The target, an SRPBCC domain-containing protein from Cyanobacteriota: MQQSINLERFYPHSIDKVWFGLTSRSVLKHWLMENDFEPALGHEFQFFLKSELGQEVIIYCEVITLDPPKQLSYTWREQWMDQPSIVTWTLNSVEDGTWLQLCHSGLDVASPQPLRSPVEIWHSQTCQDAVTIAQPTAGMAAFSIDFGQEWQDRLNQLAEQLLQNPMF

The starting design, an 87-residue minibinder: SDKELIKEMKELIEDMMELVIEIEEATTEEEKIELAKAIDEIKKEIKEIKKEAKSEETKELLKQIQKLYIFLVMLLVRLERELKAQQ

In silico complex, binder last:
Amino acid sequence: MQQSINLERFYPHSIDKVWFGLTSRSVLKHWLMENDFEPALGHEFQFFLKSELGQEVIIYCEVITLDPPKQLSYTWREQWMDQPSIVTWTLNSVEDGTWLQLCHSGLDVASPQPLRSPVEIWHSQTCQDAVTIAQPTAGMAAFSIDFGQEWQDRLNQLAEQLLQNPMF
Amino acid sequence: SDKELIKEMKELIEDMMELVIEIEEATTEEEKIELAKAIDEIKKEIKEIKKEAKSEETKELLKQIQKLYIFLVMLLVRLERELKAQQ
């Protein structure tokens, strides 16, 4: 079973403002990554990181769902990976703001563990138990990147962008 | 051998996790430059490991190493922004 990250966040802003935050290159640059995104179905684009000292990372993407201002999804393939994951944004307007849902699905990275114990080999065989979060040991957590926490940090930066810029 | 490569890959992961801590603690331009050099050395090691990682276990470890590398570059870019904000 593939892993997924599912987050919900409330923003006290209109759905159009939050949508702009997800689809404007300049706003995306500030809270997520440098990019050449365009809101067009089938558009191929990249997120990229470039340090001052020359380190580079590229993430290849393609827009696969576009239903403004409610839903956007795109593929997400880090430059060395064979299989893409999928990032899906869903917005719901409510009386005092917007609920944002993020789903990043198709993650196939297992947490690194100090040793492949017999216990770890078998948890794929209990797929129905995947919902009960079987956390790795504390030492293995130190080796794993917590992409859920990284996404939460990015969503905090989006909140700051929405406060600082009237967008219109 | 595959066992030797796996040992090397796990050691590299440990080194990369130490760099995560060092980047998060860094406060000076000099520290940033040293960390960037360390990340470049890791990139070279990943290139060599990629040539040898043919088994399923080493391919899975390679994926973890590559995701850690992405994370290190992300942290380096954030450190760059933080140091500029102090000026």
């Amino acid at each position: 079973m593939q892993q997924s990250i599912n987050l919900e966040r409330f923003y006290p802003h209109s759905i159009d403002k939050v949508w702009f935050g997800l689809t404007s290159r300049s706003v995306l640059k500030h809270w997520l990554m440098e990019n050449d995104f365009e809101p067009a179905l089938g558009h191929e684009f990249q997120f990229f990181l470039k340090s001052e000292l020359g380190q580079e990372v590229i993430i290849y993407c393609e827009v696969i769902t576009l239903d403004p201002p409610k839903q956007l999804s795109y593929t997400w393939r880090e430059q060395w990976m064979d299989q893409p994951s999928i990032v899906t944004w869903t917005l719901n307007s409510v009386e005092d703001g917007t609920w944002l849902q993020l789903c990043h699905s198709g993650l196939d990275v297992a947490s690194p563990q100090p040793l492949r114990s017999p216990v770890e080999i078998w948890h794929s065989q209990t797929c129905q138990d995947a919902v009960t979060i079987a956390q790795p040991t504390a030492g293995m957590a130190a080796f794993s990147i917590d992409f859920g926490q990284e996404w939460q940090d990015r969503l905090n930066q989006l909140a700051e962008q929405l406060l600082q810029n009237p967008m219109f | 051998s595959d066992k030797e490569l796996i040992k090397e890959m796990k050691e590299l992961i440990e080194d990369m996790m130490e760099l995560v801590i060092e980047i998060e603690e860094a406060t000076t331009e000099e520290e940033k430059i040293e960390l960037a050099k360390a990340i470049d050395e890791i990139k070279k090691e990943i290139k060599e490991i990629k040539k040898e990682a043919k088994s399923e276990e080493t391919k899975e470890l390679l994926k973890q190493i590559q995701k850690l590398y992405i994370f290190l570059v992300m942290l380096l870019v954030r450190l760059e922004r933080e140091l500029k904000a102090q000026q």

The binder laid its third helix across the target's strand residues Leu49, Ser51, Gln55 and Val57, and against loops carrying Glu52, Glu78, Trp80 and Ile145. Helix 2 met the target around Leu53 and Gln55, while helix 1 touched its Phe143.

Each mutant was built on the best design so far, called the template, and compared with it. All structures and effects on binding were computed, not measured.

## K63R

Lys63, on the binder's third helix, rested against the target's Met81. Changing it to arginine was predicted to leave binding about the same. Arg63 touched the same methionine, suggesting that either long, positive side chain could do the job.

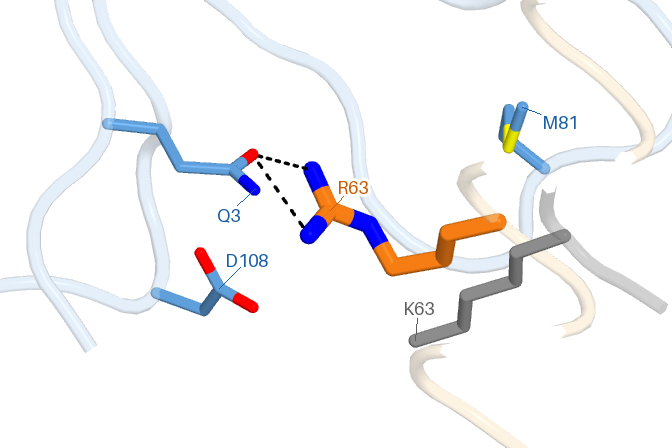
K63R near the target's Met81 and Asp108, with the old side chain in gray, the new one in orange and target residues in blue. Each close-up shows one of several predicted models, with close polar atoms joined by dashes; only those that persist from model to model count as bonds in the text.

## D40N

Asp40 in helix 2 formed a hydrogen bond with the target's Gln55. Asparagine, its uncharged counterpart, had little predicted effect on binding. It kept the bond and added some packing against Gln55, so the negative charge was probably dispensable.

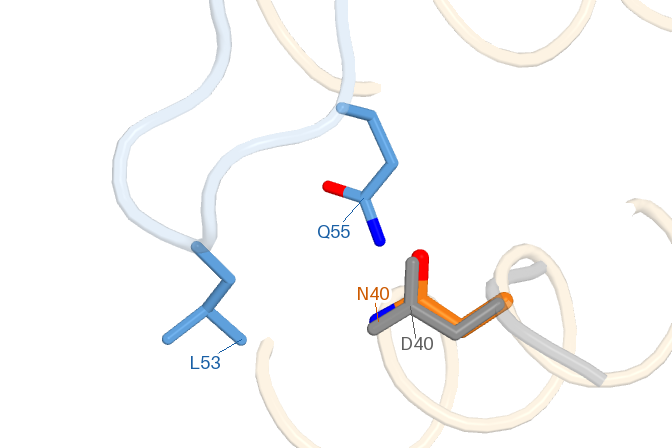
D40N beside the target's Leu53 and Gln55.

## A36S

One turn away, the binder's Ala36 touched the target's Leu53 and hydrogen-bonded through its backbone to Gln55. Predicted binding held steady with serine. Ser36 preserved both interactions and made a further hydrogen bond to Gln55, which may only have repaid the cost of taking its hydroxyl out of water.

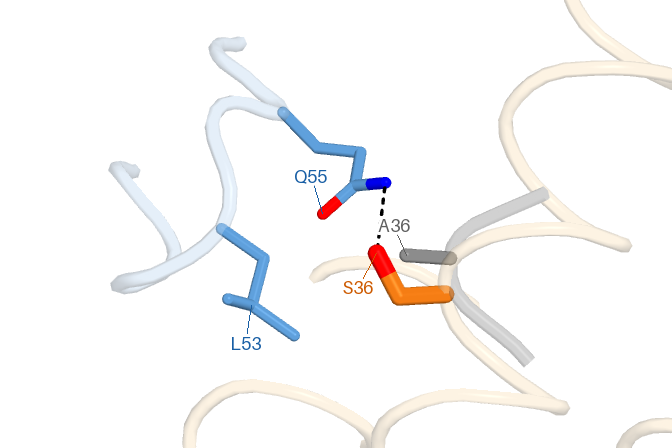
A36S with the target's Leu53 and Gln55.

## E80Q

Glu80, late in helix 3, lay against the target's Ser51 and Glu52. It hydrogen-bonded to the backbone of Glu52, despite the two residues' like charges. Substituting glutamine was predicted to be neutral for binding.

Gln80 retained the packing and the bond, and the binder's Arg81 gained a hydrogen bond to the backbone of the target's Lys29. Relieving the charge repulsion apparently counted for little.

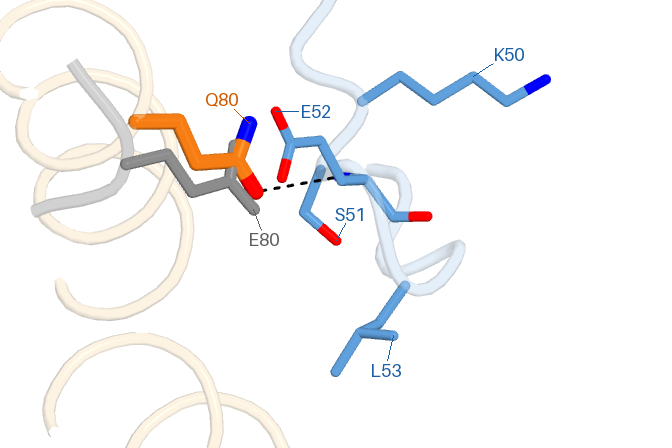
E80Q alongside target residues Lys50 through Leu53.

## I13Y+E60Y

Ile13 in helix 1 contacted the target's Phe143, while Glu60 in helix 3 only grazed its Asp108. Placing tyrosine at both positions made no appreciable difference to predicted binding.

Tyr13 still met Phe143, although the binder's Met17 no longer did. Tyr60 merely brushed the target's Asp108, Met140 and Ser144. Neither ring seemed to find a snug new niche.

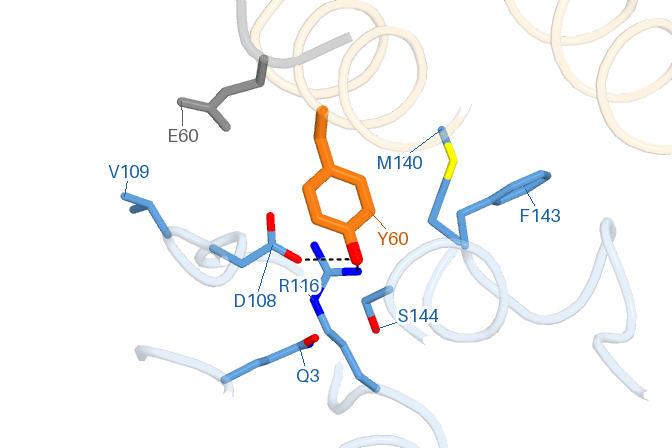
E60Y with target residues including Asp108, Met140 and Ser144.

## E80S

This change shortened the binder's Glu80, which had reached the target's Ser51 and the backbone of Glu52. It was predicted to impair binding. Ser80 made only faint contact with Glu52, and the binder's Val73 came away from the target's Leu49. Serine can form hydrogen bonds, but was probably too short to make this one.

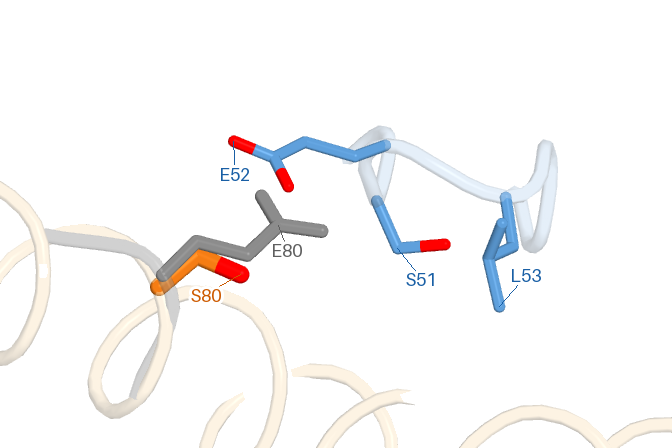
E80S near the target's Ser51, Glu52 and Leu53.

## I70V+V77A

Two side chains on helix 3 were trimmed together: Ile70, which sat against the target's Val57, Glu78 and Trp80, and Val77, which touched its Ser51. The prediction was for impaired binding.

Val70 kept the same partners, whereas Ala77 lost Ser51 and scarcely reached the target's Leu49 and Lys50. Looser packing was a plausible cause, though the effects of the two changes could not be separated.

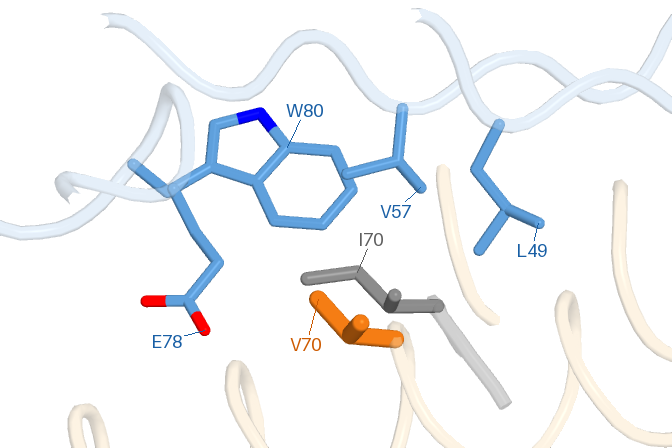
I70V among the target's Leu49, Val57, Glu78 and Trp80.

## Y69K

The binder's Tyr69 leaned on the target's Val57 and Trp80. A lysine in its place was predicted to impair binding. Lys69 gave up both contacts for a glancing one with the target's Gln79, and the binder shifted position. A flexible, charged chain was likely a poor substitute for a broad ring on this hydrophobic patch.

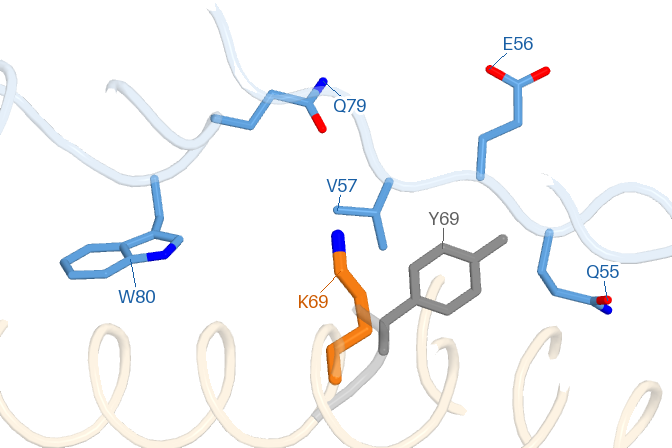
Y69K with target residues including Val57, Gln79 and Trp80.

## Q66R

Gln66 in helix 3 touched the target's Trp80 and Met81. With arginine there, binding was expected to stay much as it was. Arg66 kept Trp80 but lost Met81, while the binder's Ile39 picked up the target's Gln55, perhaps an even trade.

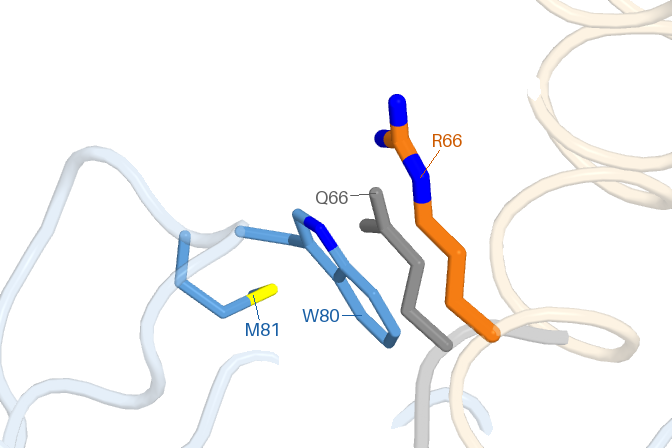
Q66R next to the target's Trp80 and Met81.

## L76I

The binder's Leu76 packed against the target's Ser51 and Gln55. Its isomer, isoleucine, left predicted binding essentially unchanged. Ile76 only skimmed those residues, but the binder's Ile39 again met Gln55 and may have compensated.

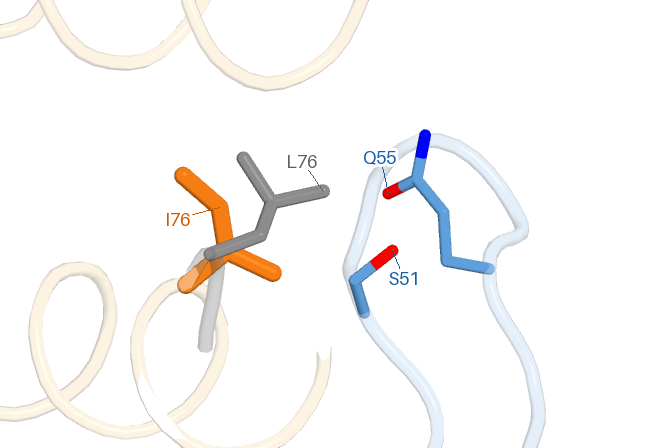
L76I by the target's Ser51 and Gln55.

## E80K

Here the charge was reversed on the binder's Glu80, the neighbor of the target's Ser51 and Glu52. The mutant was predicted to impair binding severely.

Lys80 formed a salt bridge with Glu52, but the backbone hydrogen bond and the Ser51 contact disappeared. The binder's Lys32 also lost its own bridge to Glu52. Lysine cannot accept a hydrogen bond from a backbone NH, and charge attraction apparently did not make up for that.

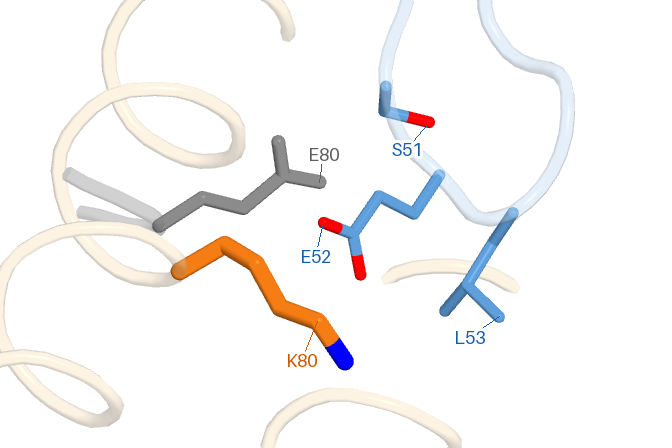
E80K with the target's Ser51, Glu52 and Leu53.

## Q64W

The template was still the starting design, in which Gln64 on helix 3 hardly reached the target's Val109. Tryptophan at this position was predicted to improve binding, and the mutant became the template.

Trp64 settled against the target's Val109, Ala110 and Ile145. Its large ring probably covered hydrophobic surface that glutamine had left unused.

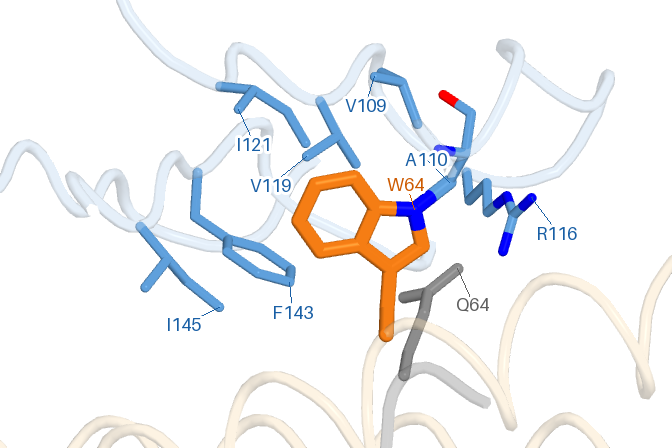
Q64W amid target residues including Val109, Ala110 and Ile145.

## E80K with Trp64 present

In the new template, the binder's Glu80 still touched the target's Ser51 and bonded to the Glu52 backbone. Lysine was again predicted to impair binding greatly.

Once more a salt bridge replaced the backbone bond. This time the binder moved, and its Leu76 lost the target's Ser51 and Gln55. The repeat strengthened the case that position 80 needed a hydrogen bond acceptor with enough reach.

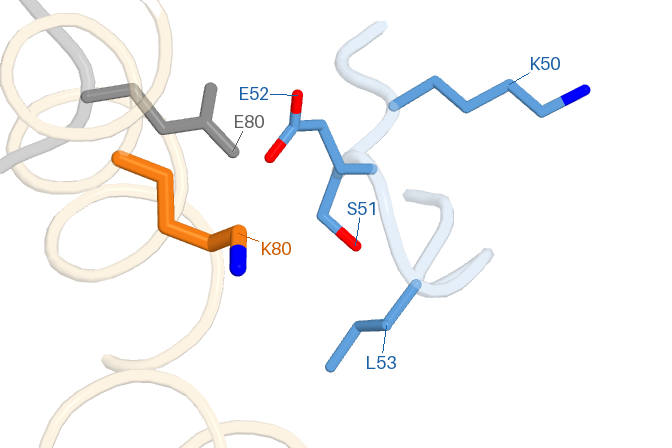
E80K beside target residues Lys50 through Leu53.

## M74R

Met74, in the middle of helix 3, contacted the target's Leu49, Phe147 and Glu150. Replacing it with arginine was predicted to improve binding, so M74R joined Q64W in the template.

Arg74 kept Leu49 and Phe147 and formed a salt bridge with the target's Glu78. Its hydrocarbon stem and positive tip likely suited this partly oily, partly acidic spot. The binder also shifted, giving up some packing on the target's Ile145 while its Lys63, Lys67 and Arg78 bridged to the target's Asp82, Asp108 and Asp146, respectively.

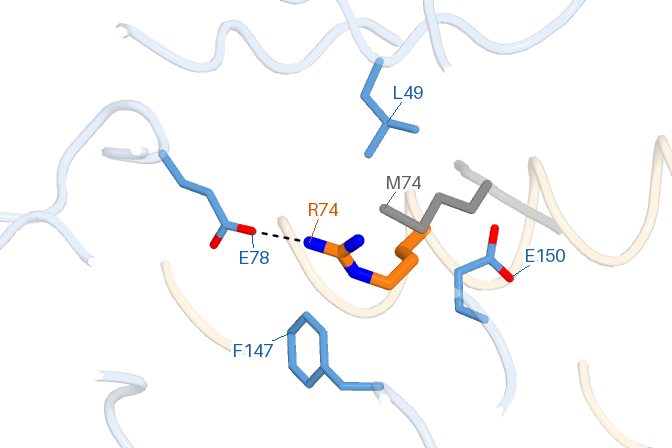
M74R among the target's Leu49, Glu78, Phe147 and Glu150.

## K10S+I70S

Lys10 in helix 1 had no lasting contact with the target, whereas Ile70 in helix 3 lay against the target's Val57, Glu78 and Trp80. Together, the two serines were predicted to improve binding, and both were carried forward.

Ser10 found no consistent partner either. Ser70 kept Val57 and hydrogen-bonded to Glu78, so a hydroxyl may have suited that acidic neighbor. As the binder repositioned, its Trp64 gained the target's Phe143 and its Tyr69 left the target's Trp80. Neither change was tested alone, so the credit belonged to the pair.

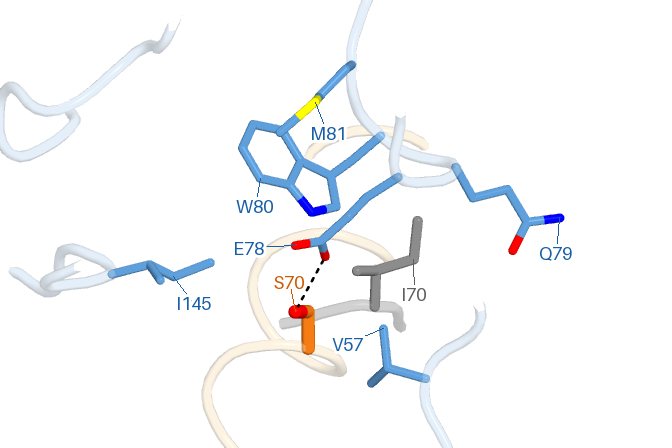
I70S with target residues including Val57, Glu78 and Trp80.

## R74K+E80L

The template's Arg74 now touched the target's Leu49 and Ile145 and bridged to both Glu78 and Glu150. The binder's Glu80 still held the target's Ser51 and Glu52 backbone. Changing them to lysine and leucine was predicted to impair binding sharply.

Lys74 met the target's Leu49 and Val57 and kept the Glu78 bridge, but lost Glu150. Leu80 could not make the backbone bond, and the binder shifted. The outcome fitted the earlier results at position 80, although either change could have contributed.

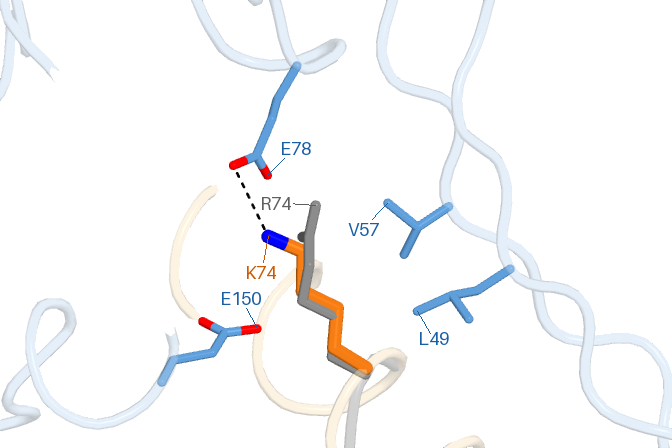
R74K near the target's Leu49, Val57, Glu78 and Glu150, with the old binder overlaid on the new pose.

## V73H

Val73 in helix 3 nestled against the target's strand residues Gln55 and Val57. For histidine, the prediction was strongly impaired binding.

His73 kept those partners, added the target's Leu49 and Glu56, and hydrogen-bonded to the Leu49 backbone, so its own contacts did not explain the result. Nearby, however, the binder's Ile39, Ser70 and Leu76 lost the target's Gln55, Val57 and Ser51, respectively. The bulkier ring may have wedged its neighbors away.

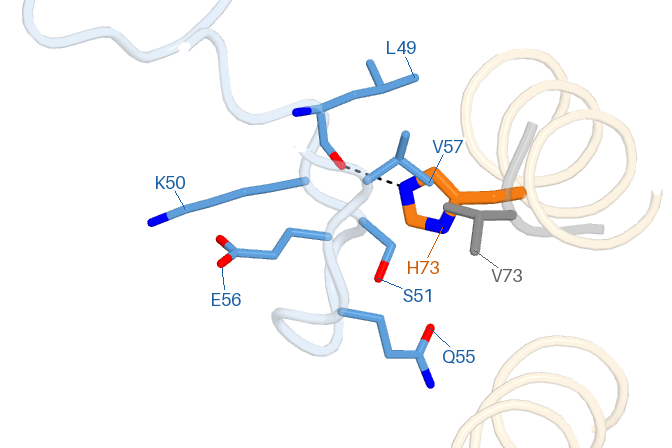
V73H against target residues including Leu49, Gln55, Glu56 and Val57.

## What this target wants

The best design combined K10S+Q64W+I70S+M74R and was predicted to bind far better than the start, with a confidently modelled interface.

Its sequence: SDKELIKEMSELIEDMMELVIEIEEATTEEEKIELAKAIDEIKKEIKEIKKEAKSEETKELLKWIQKLYSFLVRLLVRLERELKAQQ

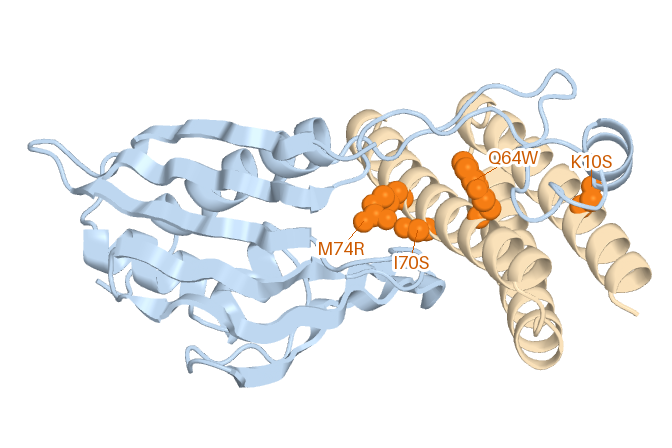
The final complex, with the target in pale blue, the binder in pale orange and side chains that differ from the start as orange spheres.

The predictions favored an interface carried by helix 3, with helix 2 adding support at the target's Glu52 and Gln55. They rewarded a large aromatic at binder position 64, which ended up against the target's Pro112 and Phe143, and an arginine at 74 that reached the target's Glu78 and Glu150. A small hydroxyl at 70 also appeared to suit Glu78, at least alongside K10S and M74R. Position 80 called for glutamate or glutamine, long enough to accept a hydrogen bond from the target's Glu52 backbone.

Conservative changes at binder positions 36, 40, 63 and 76 made little predicted difference, as did arginine at 66. The predictions favored keeping the ring at 69 over lysine and the compact valine at 73 over histidine. They argued against trimming 70 and 77 together to valine and alanine, and strongly against trading the backbone hydrogen bond at 80 for a salt bridge.